User: How can a binder grip a site where oily helix side chains sit among acidic ones, beside a loop with exposed backbone? It has to cover the nonpolar surface without leaving polar groups short of partners. My target is a PH domain-containing protein from Brevibacillus, possibly just one domain of it, and my binder is a nanobody.

Target: MTKKLSREEIIDTIDKILLAEGTDEEEDLWLEQLSISVPYYQEIYRIIATSTEDLTAEEILDKAKANHKPIIL

Starting nanobody: QLQLVESGGGLVQAGGSLRLSCTASGSANDMGWFRQGPGKEREFVAYIFKKTGMKYYADSVKGRFTISRDNAKNTLYLQMNSLKSEDTAVYYCAAAVRSGGIFKNVWGKGTRVTVSS

Here is the predicted structure of the unmutated complex.
């Protein structure tokens, strides 16, 4: 089973995905680790796809987290 | 340095179709189309992830536009059907790159699409 990543490891994983220099097996692992560790990981892809801004991996993660807000009353 | 050249823009009647192409000077990662209409900010149109083939579309173009890519030719396509006057814009090809810890887009020069009523 793939372990759950820390925040710093999540940021590094996003960097690796954006750089796209891994083997198919490495990239599959990075995508799996991200999906397990970040419940809003689909928002990360949406920000990557739709942004016109220059962003760091940390900024991408923080924007995804901010956009994914449960309604808690 | 990666360079992107768009083509296929032009004048078309409402309801018509156009196919845009974007040729990259080398192997590109994730790619997409954005557009900037008169007096508007550049906005997202469609995007395709290289690894997964996952596609994203703006709500305004879903069902009318289709993004695709030919990795062997380093070419991205946008098939635009059922065009409306609101689709009038300069269309930009984008390719995702990472430079100095920054994720950013490399942009093409754009190709103009005008939809007449």

Model: Every structure and binding outcome here is computed by a predictive model rather than measured. Numbering runs sequentially along each chain, without an antibody scheme.

At the start, binder Phe34, Phe44, Tyr47, Phe49, Met54, Tyr56 and Trp107 cover the target's stretch from Tyr45 to Thr52. Binder Lys51 forms salt bridges with target Asp24 and Asp28, as binder Arg98 does with target Asp15. Binder residues 102 to 105 follow a target loop. Each variant is compared with the template, meaning the best design so far.

User: Does p.Phe49Tyr with p.Gly101Asn help or hurt?

Model: It hurts predicted binding. Binder Phe49 rests against target Tyr45, Ile48 and Ala49, while binder Gly101 only grazes target Leu55 and Thr56. The variant has no reliable bound structure. A hydroxyl may be unwelcome on that nonpolar patch, but either mutation could be responsible. Neither is kept.

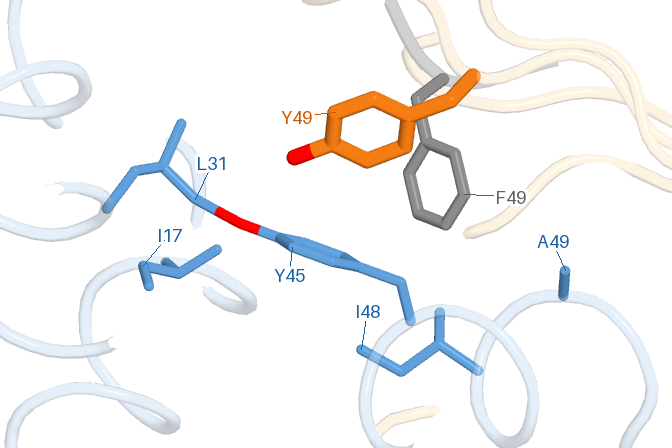
The p.Phe49Tyr site near target Tyr45, Ile48 and Ala49, with the old side chain gray, the new one orange and target residues blue. These views use one predicted model apiece and draw its polar contacts as dashes; the text counts only contacts that most of the models share.

User: Is p.Phe103Tyr an upgrade or a downgrade for binding?

Model: Neither; the prediction is a sideways move. Binder Phe103 touches target Leu18, Ile48 and Ile60, and its backbone hydrogen-bonds to that of target Leu55. Tyrosine keeps that bond and Leu18, but trades the isoleucines for contact with target Thr56 and hydrogen bonds to target Asp15. The gains and losses may cancel, and the template stays.

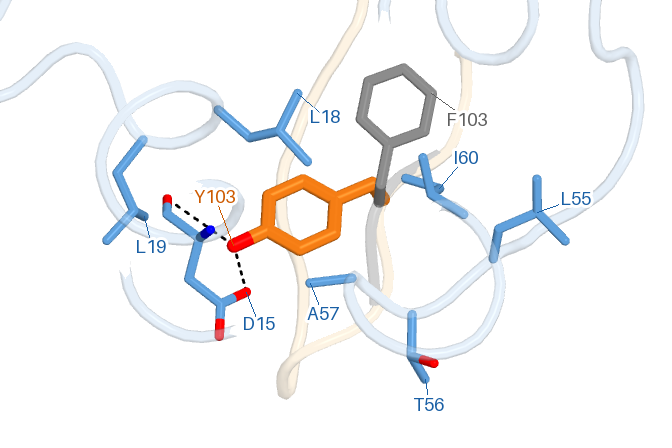
The p.Phe103Tyr site with target Asp15, Leu18, Leu55, Thr56 and Ile60.

User: Does p.Gly101Ser with p.Phe103Asn make the binder stick better?

Model: No, predicted binding stays roughly where it is, so neither carries forward. Binder Ser101, like glycine, only skims the target loop. Binder Asn103 loses target Ile48 and Ile60 but retains Leu18 and the backbone bond to Leu55. This suggests that position 103 can manage without a large hydrophobic ring.

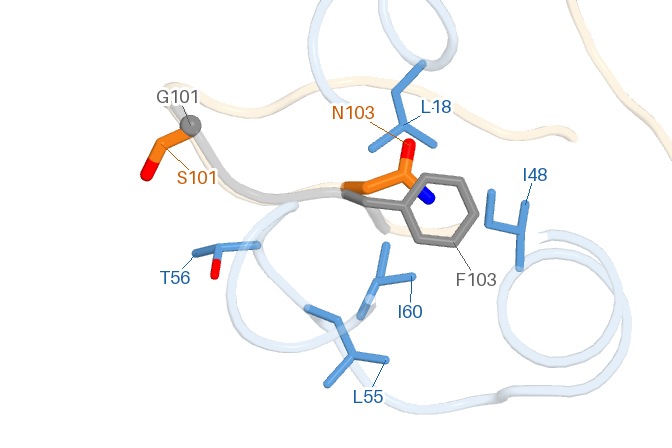
The p.Phe103Asn and p.Gly101Ser sites with target Leu18, Ile48, Leu55, Thr56 and Ile60.

User: Suppose someone swaps in p.Phe49Leu and p.Phe103Asp. Would that be an upgrade?

Model: No, a large predicted downgrade, and the template stands. No dependable pose emerges, so any explanation rests on the old contacts. Leucine may cover the helix around target Ile48 less fully than the ring does, and aspartate would bring a negative charge against target Leu18 and Ile60, where shedding its water is costly.

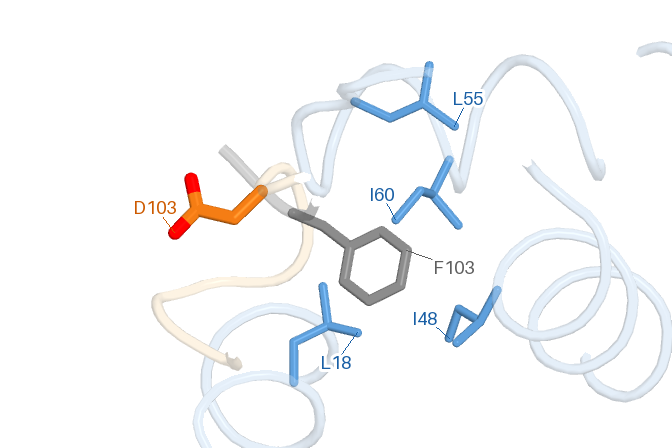
The p.Phe103Asp site, laid onto the template's pose, with target Leu18, Ile48, Leu55 and Ile60.

User: Does the variant with p.Phe49Ser and p.Ile102Val bind more tightly than the template?

Model: No, it is expected to bind less tightly, and is set aside. Its placement on the target is uncertain. Serine removes the ring that meets target Tyr45, Ile48 and Ala49, while valine shortens the side chain beside target Asp54. Losing the ring is the bigger chemical change, though its effect is not isolated.

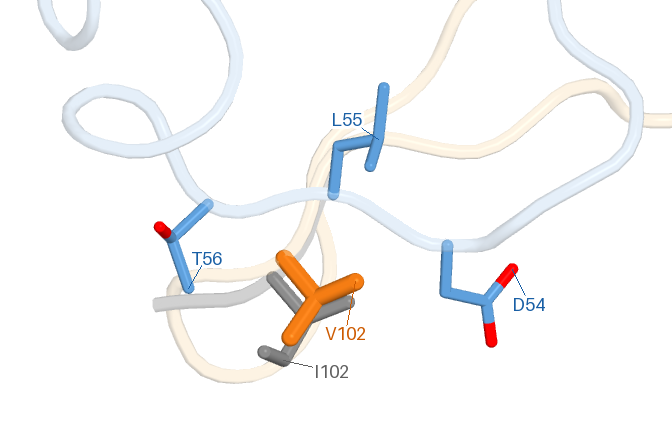
The p.Ile102Val site with target Asp54, Leu55 and Thr56.

User: Does p.Phe103His with p.Lys104Arg help or hurt?

Model: It helps predicted binding, and this variant becomes the template. Binder His103 keeps target Leu18 and the backbone bond to Leu55, giving up Ile48 and Ile60. Binder Arg104 lies against target Asp54 as lysine does, and binder Arg98 now reaches target Leu18. A smaller, more polar ring may suit this border between helix and loop, but the credit belongs to the pair.

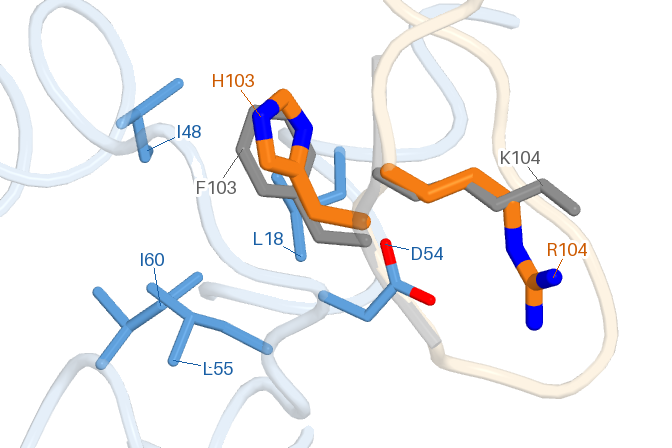
The p.Phe103His and p.Lys104Arg sites with target Leu18, Ile48, Asp54, Leu55 and Ile60.

User: Is p.Tyr47Arg with p.Phe49Trp an upgrade or a downgrade?

Model: A downgrade in modelled binding, so neither stays. Binder Arg47 retains contact with target Ala49 and adds a hydrogen bond to its backbone. Binder Trp49 keeps target Tyr45 and Ile48 but exchanges Ala49 for Ile17, and binder Tyr56 loses target Arg46. The new side chains may disturb the fit along this helix by more than the added bond repays.

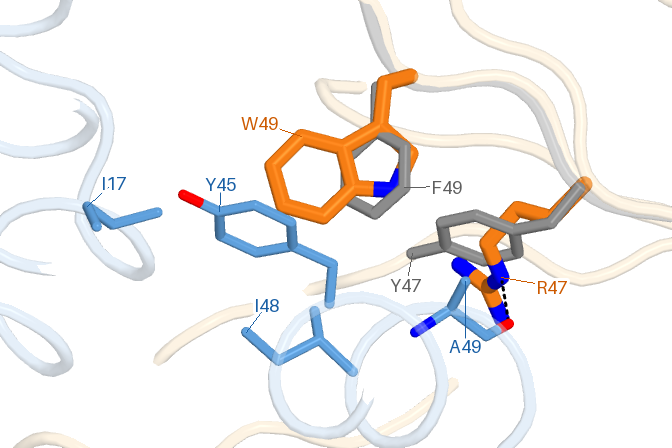
The p.Phe49Trp and p.Tyr47Arg sites with target Ile17, Tyr45, Ile48 and Ala49.

User: Does p.Ile102Met make the binder stick better?

Model: No, computed binding is about the same, and isoleucine stays. Binder Ile102 touches target Asp54; methionine extends to Leu55 and Thr56 as well, and binder Arg104 gains a salt bridge to target Asp54. These extra contacts bring no clear benefit, perhaps because holding flexible side chains still has its own cost.

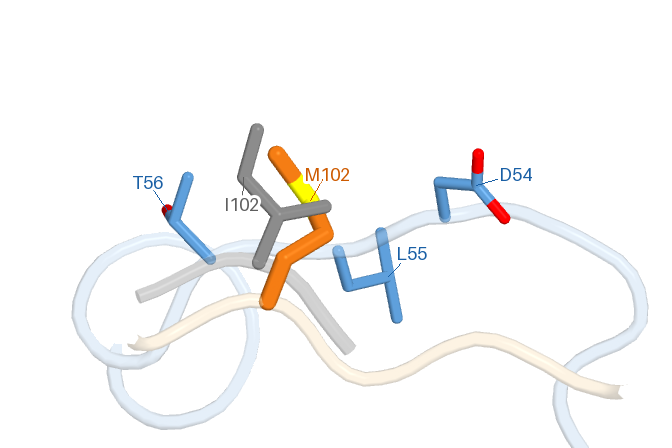
The p.Ile102Met site with target Asp54, Leu55 and Thr56.

User: Suppose p.Arg98Ile and p.Asn105Thr go in together. Is that an upgrade?

Model: No, a predicted downgrade, and both are dropped. In this template, binder Arg98 lies against target Leu18 and Leu19 and hydrogen-bonds to the Leu18 backbone. Isoleucine preserves only the nonpolar contact. Binder Asn105 bonds to the backbone of target Ser51, which threonine merely brushes. Losing either hydrogen bond could explain the decline, despite new links from binder Asn29 to target Leu18 and binder Arg104 to target Asp54.

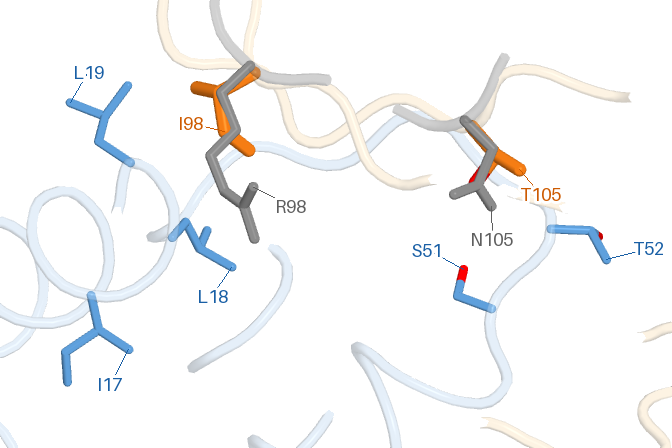
The p.Arg98Ile and p.Asn105Thr sites with target Leu18, Leu19, Ser51 and Thr52.

User: With p.Phe49Ile and p.His103Ile, does the binder hold more tightly than the template?

Model: No, far less tightly by prediction, so the template is unchanged. The complex cannot be modelled with confidence. Both mutations replace flat rings with branched side chains, which may fit poorly against target Tyr45 and Leu18, respectively. Hydrophobicity alone appears insufficient.

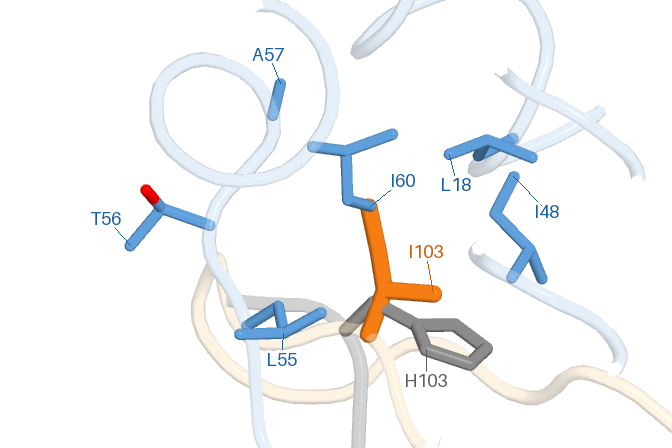
The p.His103Ile site with target Leu18, Ile48, Leu55 and Ile60.

User: Does p.Phe49His with p.Arg98Lys help or hurt?

Model: It hurts predicted binding badly, and neither is retained. There is no trustworthy pose to inspect. Histidine would bring polarity to the patch around target Ile48, while lysine keeps arginine's charge but lacks its flat, hydrogen-bonding end near target Leu18. Either could contribute.

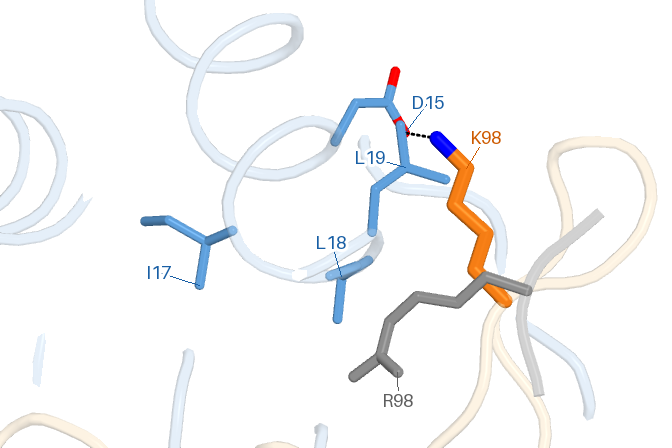
The p.Arg98Lys site with target Asp15, Ile17, Leu18 and Leu19.

User: Is p.Arg98Tyr with p.Arg104His an upgrade or a downgrade?

Model: A predicted upgrade, and both enter the template. Binder Tyr98 gives up arginine's bond to the target Leu18 backbone, but lies against target Asp15, Leu18 and Leu19 and hydrogen-bonds to Asp15. Binder His104 maintains contact with target Asp54. A ring with a polar tip plausibly suits leucines beside an acid, although the two mutations' effects cannot be separated.

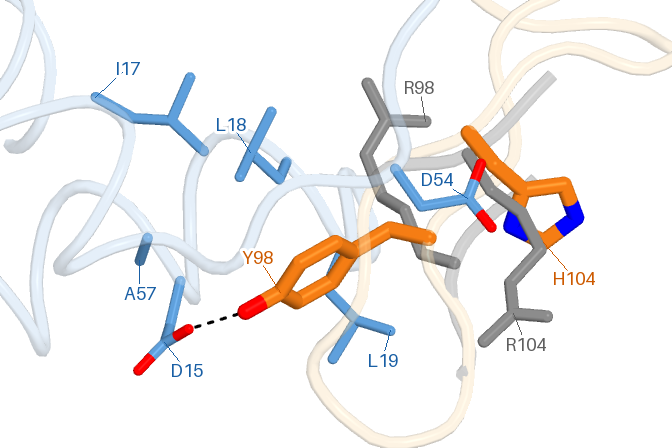
The p.Arg98Tyr and p.Arg104His sites with target Asp15, Leu18, Leu19 and Asp54.

User: Does p.Tyr47Ile with p.Tyr98Ile make the binder stick better?

Model: No, it makes predicted binding much worse, so both tyrosines remain. The variant finds no convincing placement. Isoleucine at binder position 98 cannot supply the side-chain hydrogen bond to target Asp15, and at 47 it removes the ring over target Ala49. Both losses may matter.

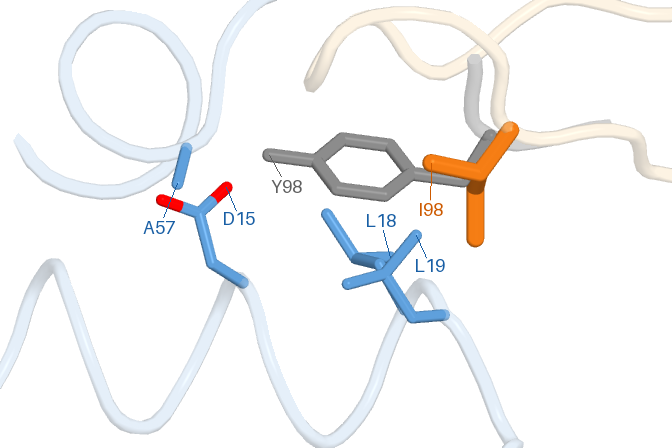
The p.Tyr98Ile site with target Asp15, Leu18, Leu19 and Ala57.

User: Suppose p.Tyr47Met goes in alone. Would that be an upgrade?

Model: No, a large downgrade in computed binding, and it is discarded. Methionine touches target Ala49 just as tyrosine does, so the contacts do not explain the drop. This single mutation does show that the prediction depends on binder Tyr47, whose ring may support neighbouring binder side chains.

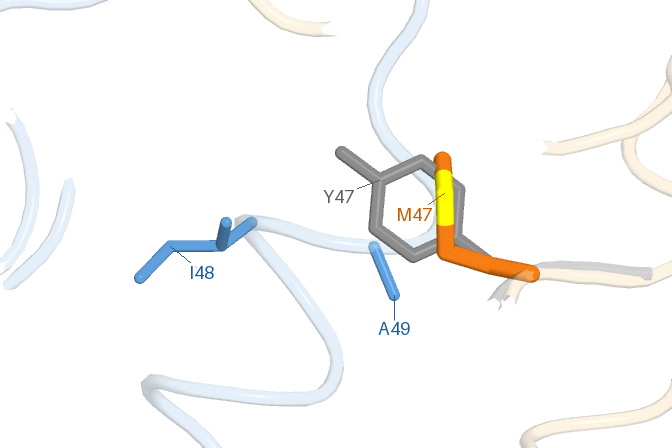
The p.Tyr47Met site with target Ile48 and Ala49.

User: Does the variant with p.His103Gly and p.His104Lys bind more tightly than the template?

Model: No, it is predicted to bind far less tightly, and both histidines stay. In this template, binder His103 touches target Leu18 and Ile48. Glycine loses both, keeping only the backbone bond to target Leu55. Binder Lys104 still meets target Asp54, but binder Lys51 loses its salt bridge to target Asp28. An emptied space and a floppier loop at 103 are plausible causes, though lysine may contribute.

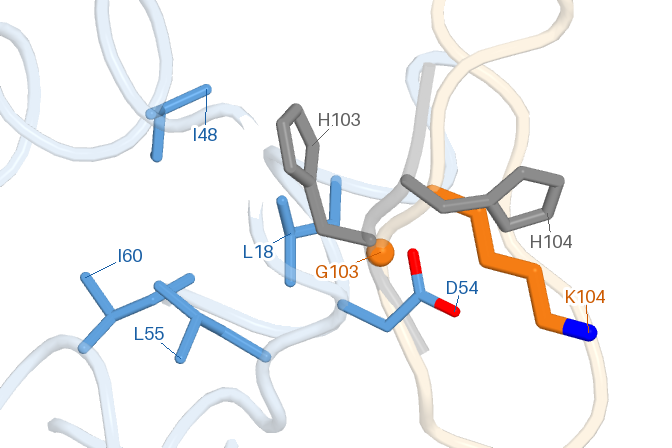
The p.His103Gly and p.His104Lys sites with target Leu18, Ile48, Asp54 and Leu55.

User: Does p.Asn29Gly help or hurt?

Model: It hurts modelled binding and is not kept. Binder Asn29 only brushes target Leu18 and Ala20, and glycine makes no consistent contact. The salt bridge from binder Lys51 to target Asp28 also disappears, suggesting that asparagine acts indirectly, perhaps by steadying the binder's loops.

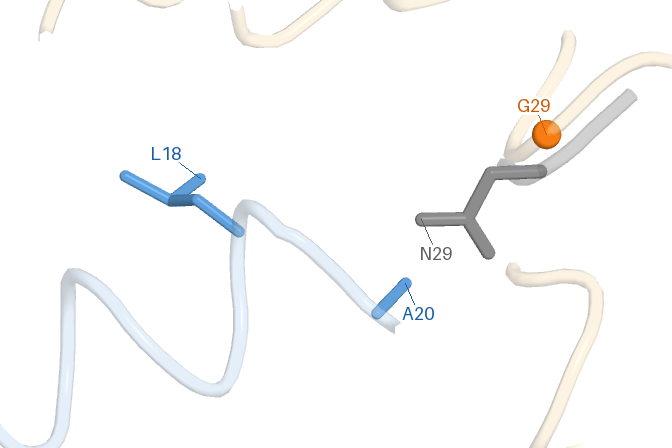
The p.Asn29Gly site with target Leu18 and Ala20.

User: Is p.Met54Trp an upgrade or a downgrade?

Model: An upgrade in predicted binding, making this the new template. Binder Met54, though it touches target Tyr45 in the starting design, has no lasting contact in the outgoing template. Tryptophan reaches target Leu31, Tyr41 and Tyr45. Its broad, rigid ring probably covers nonpolar helix surface that methionine leaves open.

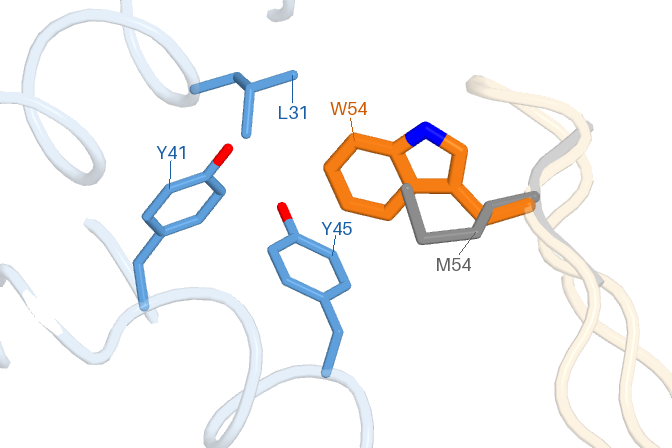
The p.Met54Trp site with target Leu31, Tyr41 and Tyr45.

User: Does p.Tyr47Leu with p.His103Asn make the binder stick better?

Model: No, expected binding is far worse, and the template holds. Without a credible pose, the fate of the old contacts with target Ala49, Leu18 and Ile48 is unknown. Losing binder Tyr47 is the likelier cause, since methionine there is damaging alone, whereas binder Asn103 is tolerated in an earlier variant.

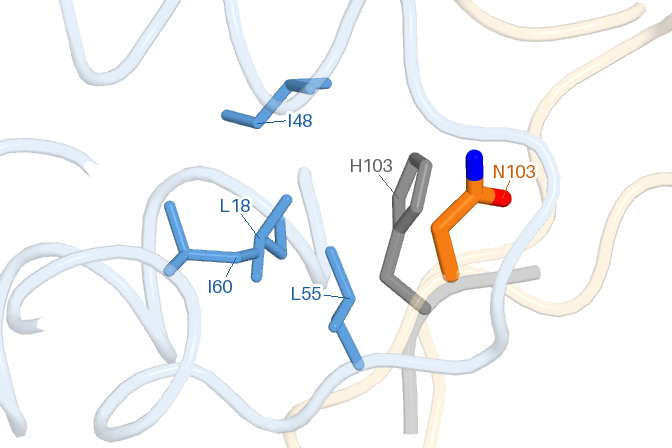
The p.His103Asn site, laid onto the template's pose, with target Leu18, Ile48, Leu55 and Ile60.

User: Which design ranks best overall?

Model: The one carrying p.Met54Trp, p.Arg98Tyr, p.Phe103His and p.Lys104His relative to the start. Its predicted binding is far better than the starting nanobody's, and its interface is modelled with confidence.

Its sequence: QLQLVESGGGLVQAGGSLRLSCTASGSANDMGWFRQGPGKEREFVAYIFKKTGWKYYADSVKGRFTISRDNAKNTLYLQMNSLKSEDTAVYYCAAAVYSGGIHHNVWGKGTRVTVSS

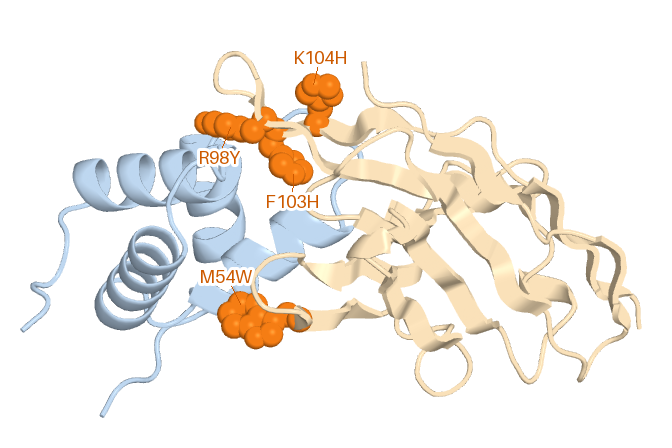
The whole final complex, with the target pale blue, the binder pale orange and side chains that differ from the start as orange spheres.

User: What does this target want from a binder?

Model: The predictions favor aromatic cover for the target helix bearing Tyr45, Ile48 and Ala49. Single mutations support binder Tyr47 and Trp54 there. Binder Phe49 also looks worth keeping: every variant replacing it fares worse, though each carries a second mutation. Binder Phe34, Phe44, Tyr56 and Trp107 complete that face, and Lys51 pairs with target Asp24 and Asp28, but no variant tests these positions.

Where the target mixes leucines with acids, the predictions favor rings that can also hydrogen-bond: binder Tyr98 by target Asp15 and Leu19, binder His103 by target Leu18, and binder His104 by target Asp54, all supported by paired mutations. Binder position 103 accepts several side chains that preserve both contact with target Leu18 and the backbone bond to target Leu55.

They argue against replacing the rings at binder positions 47 and 49, against glycine at 29, and more tentatively against glycine, aspartate or isoleucine at 103 and giving up hydrogen bonds at 98 and 105. Extra contacts alone, as with binder Met102, need not improve predicted binding.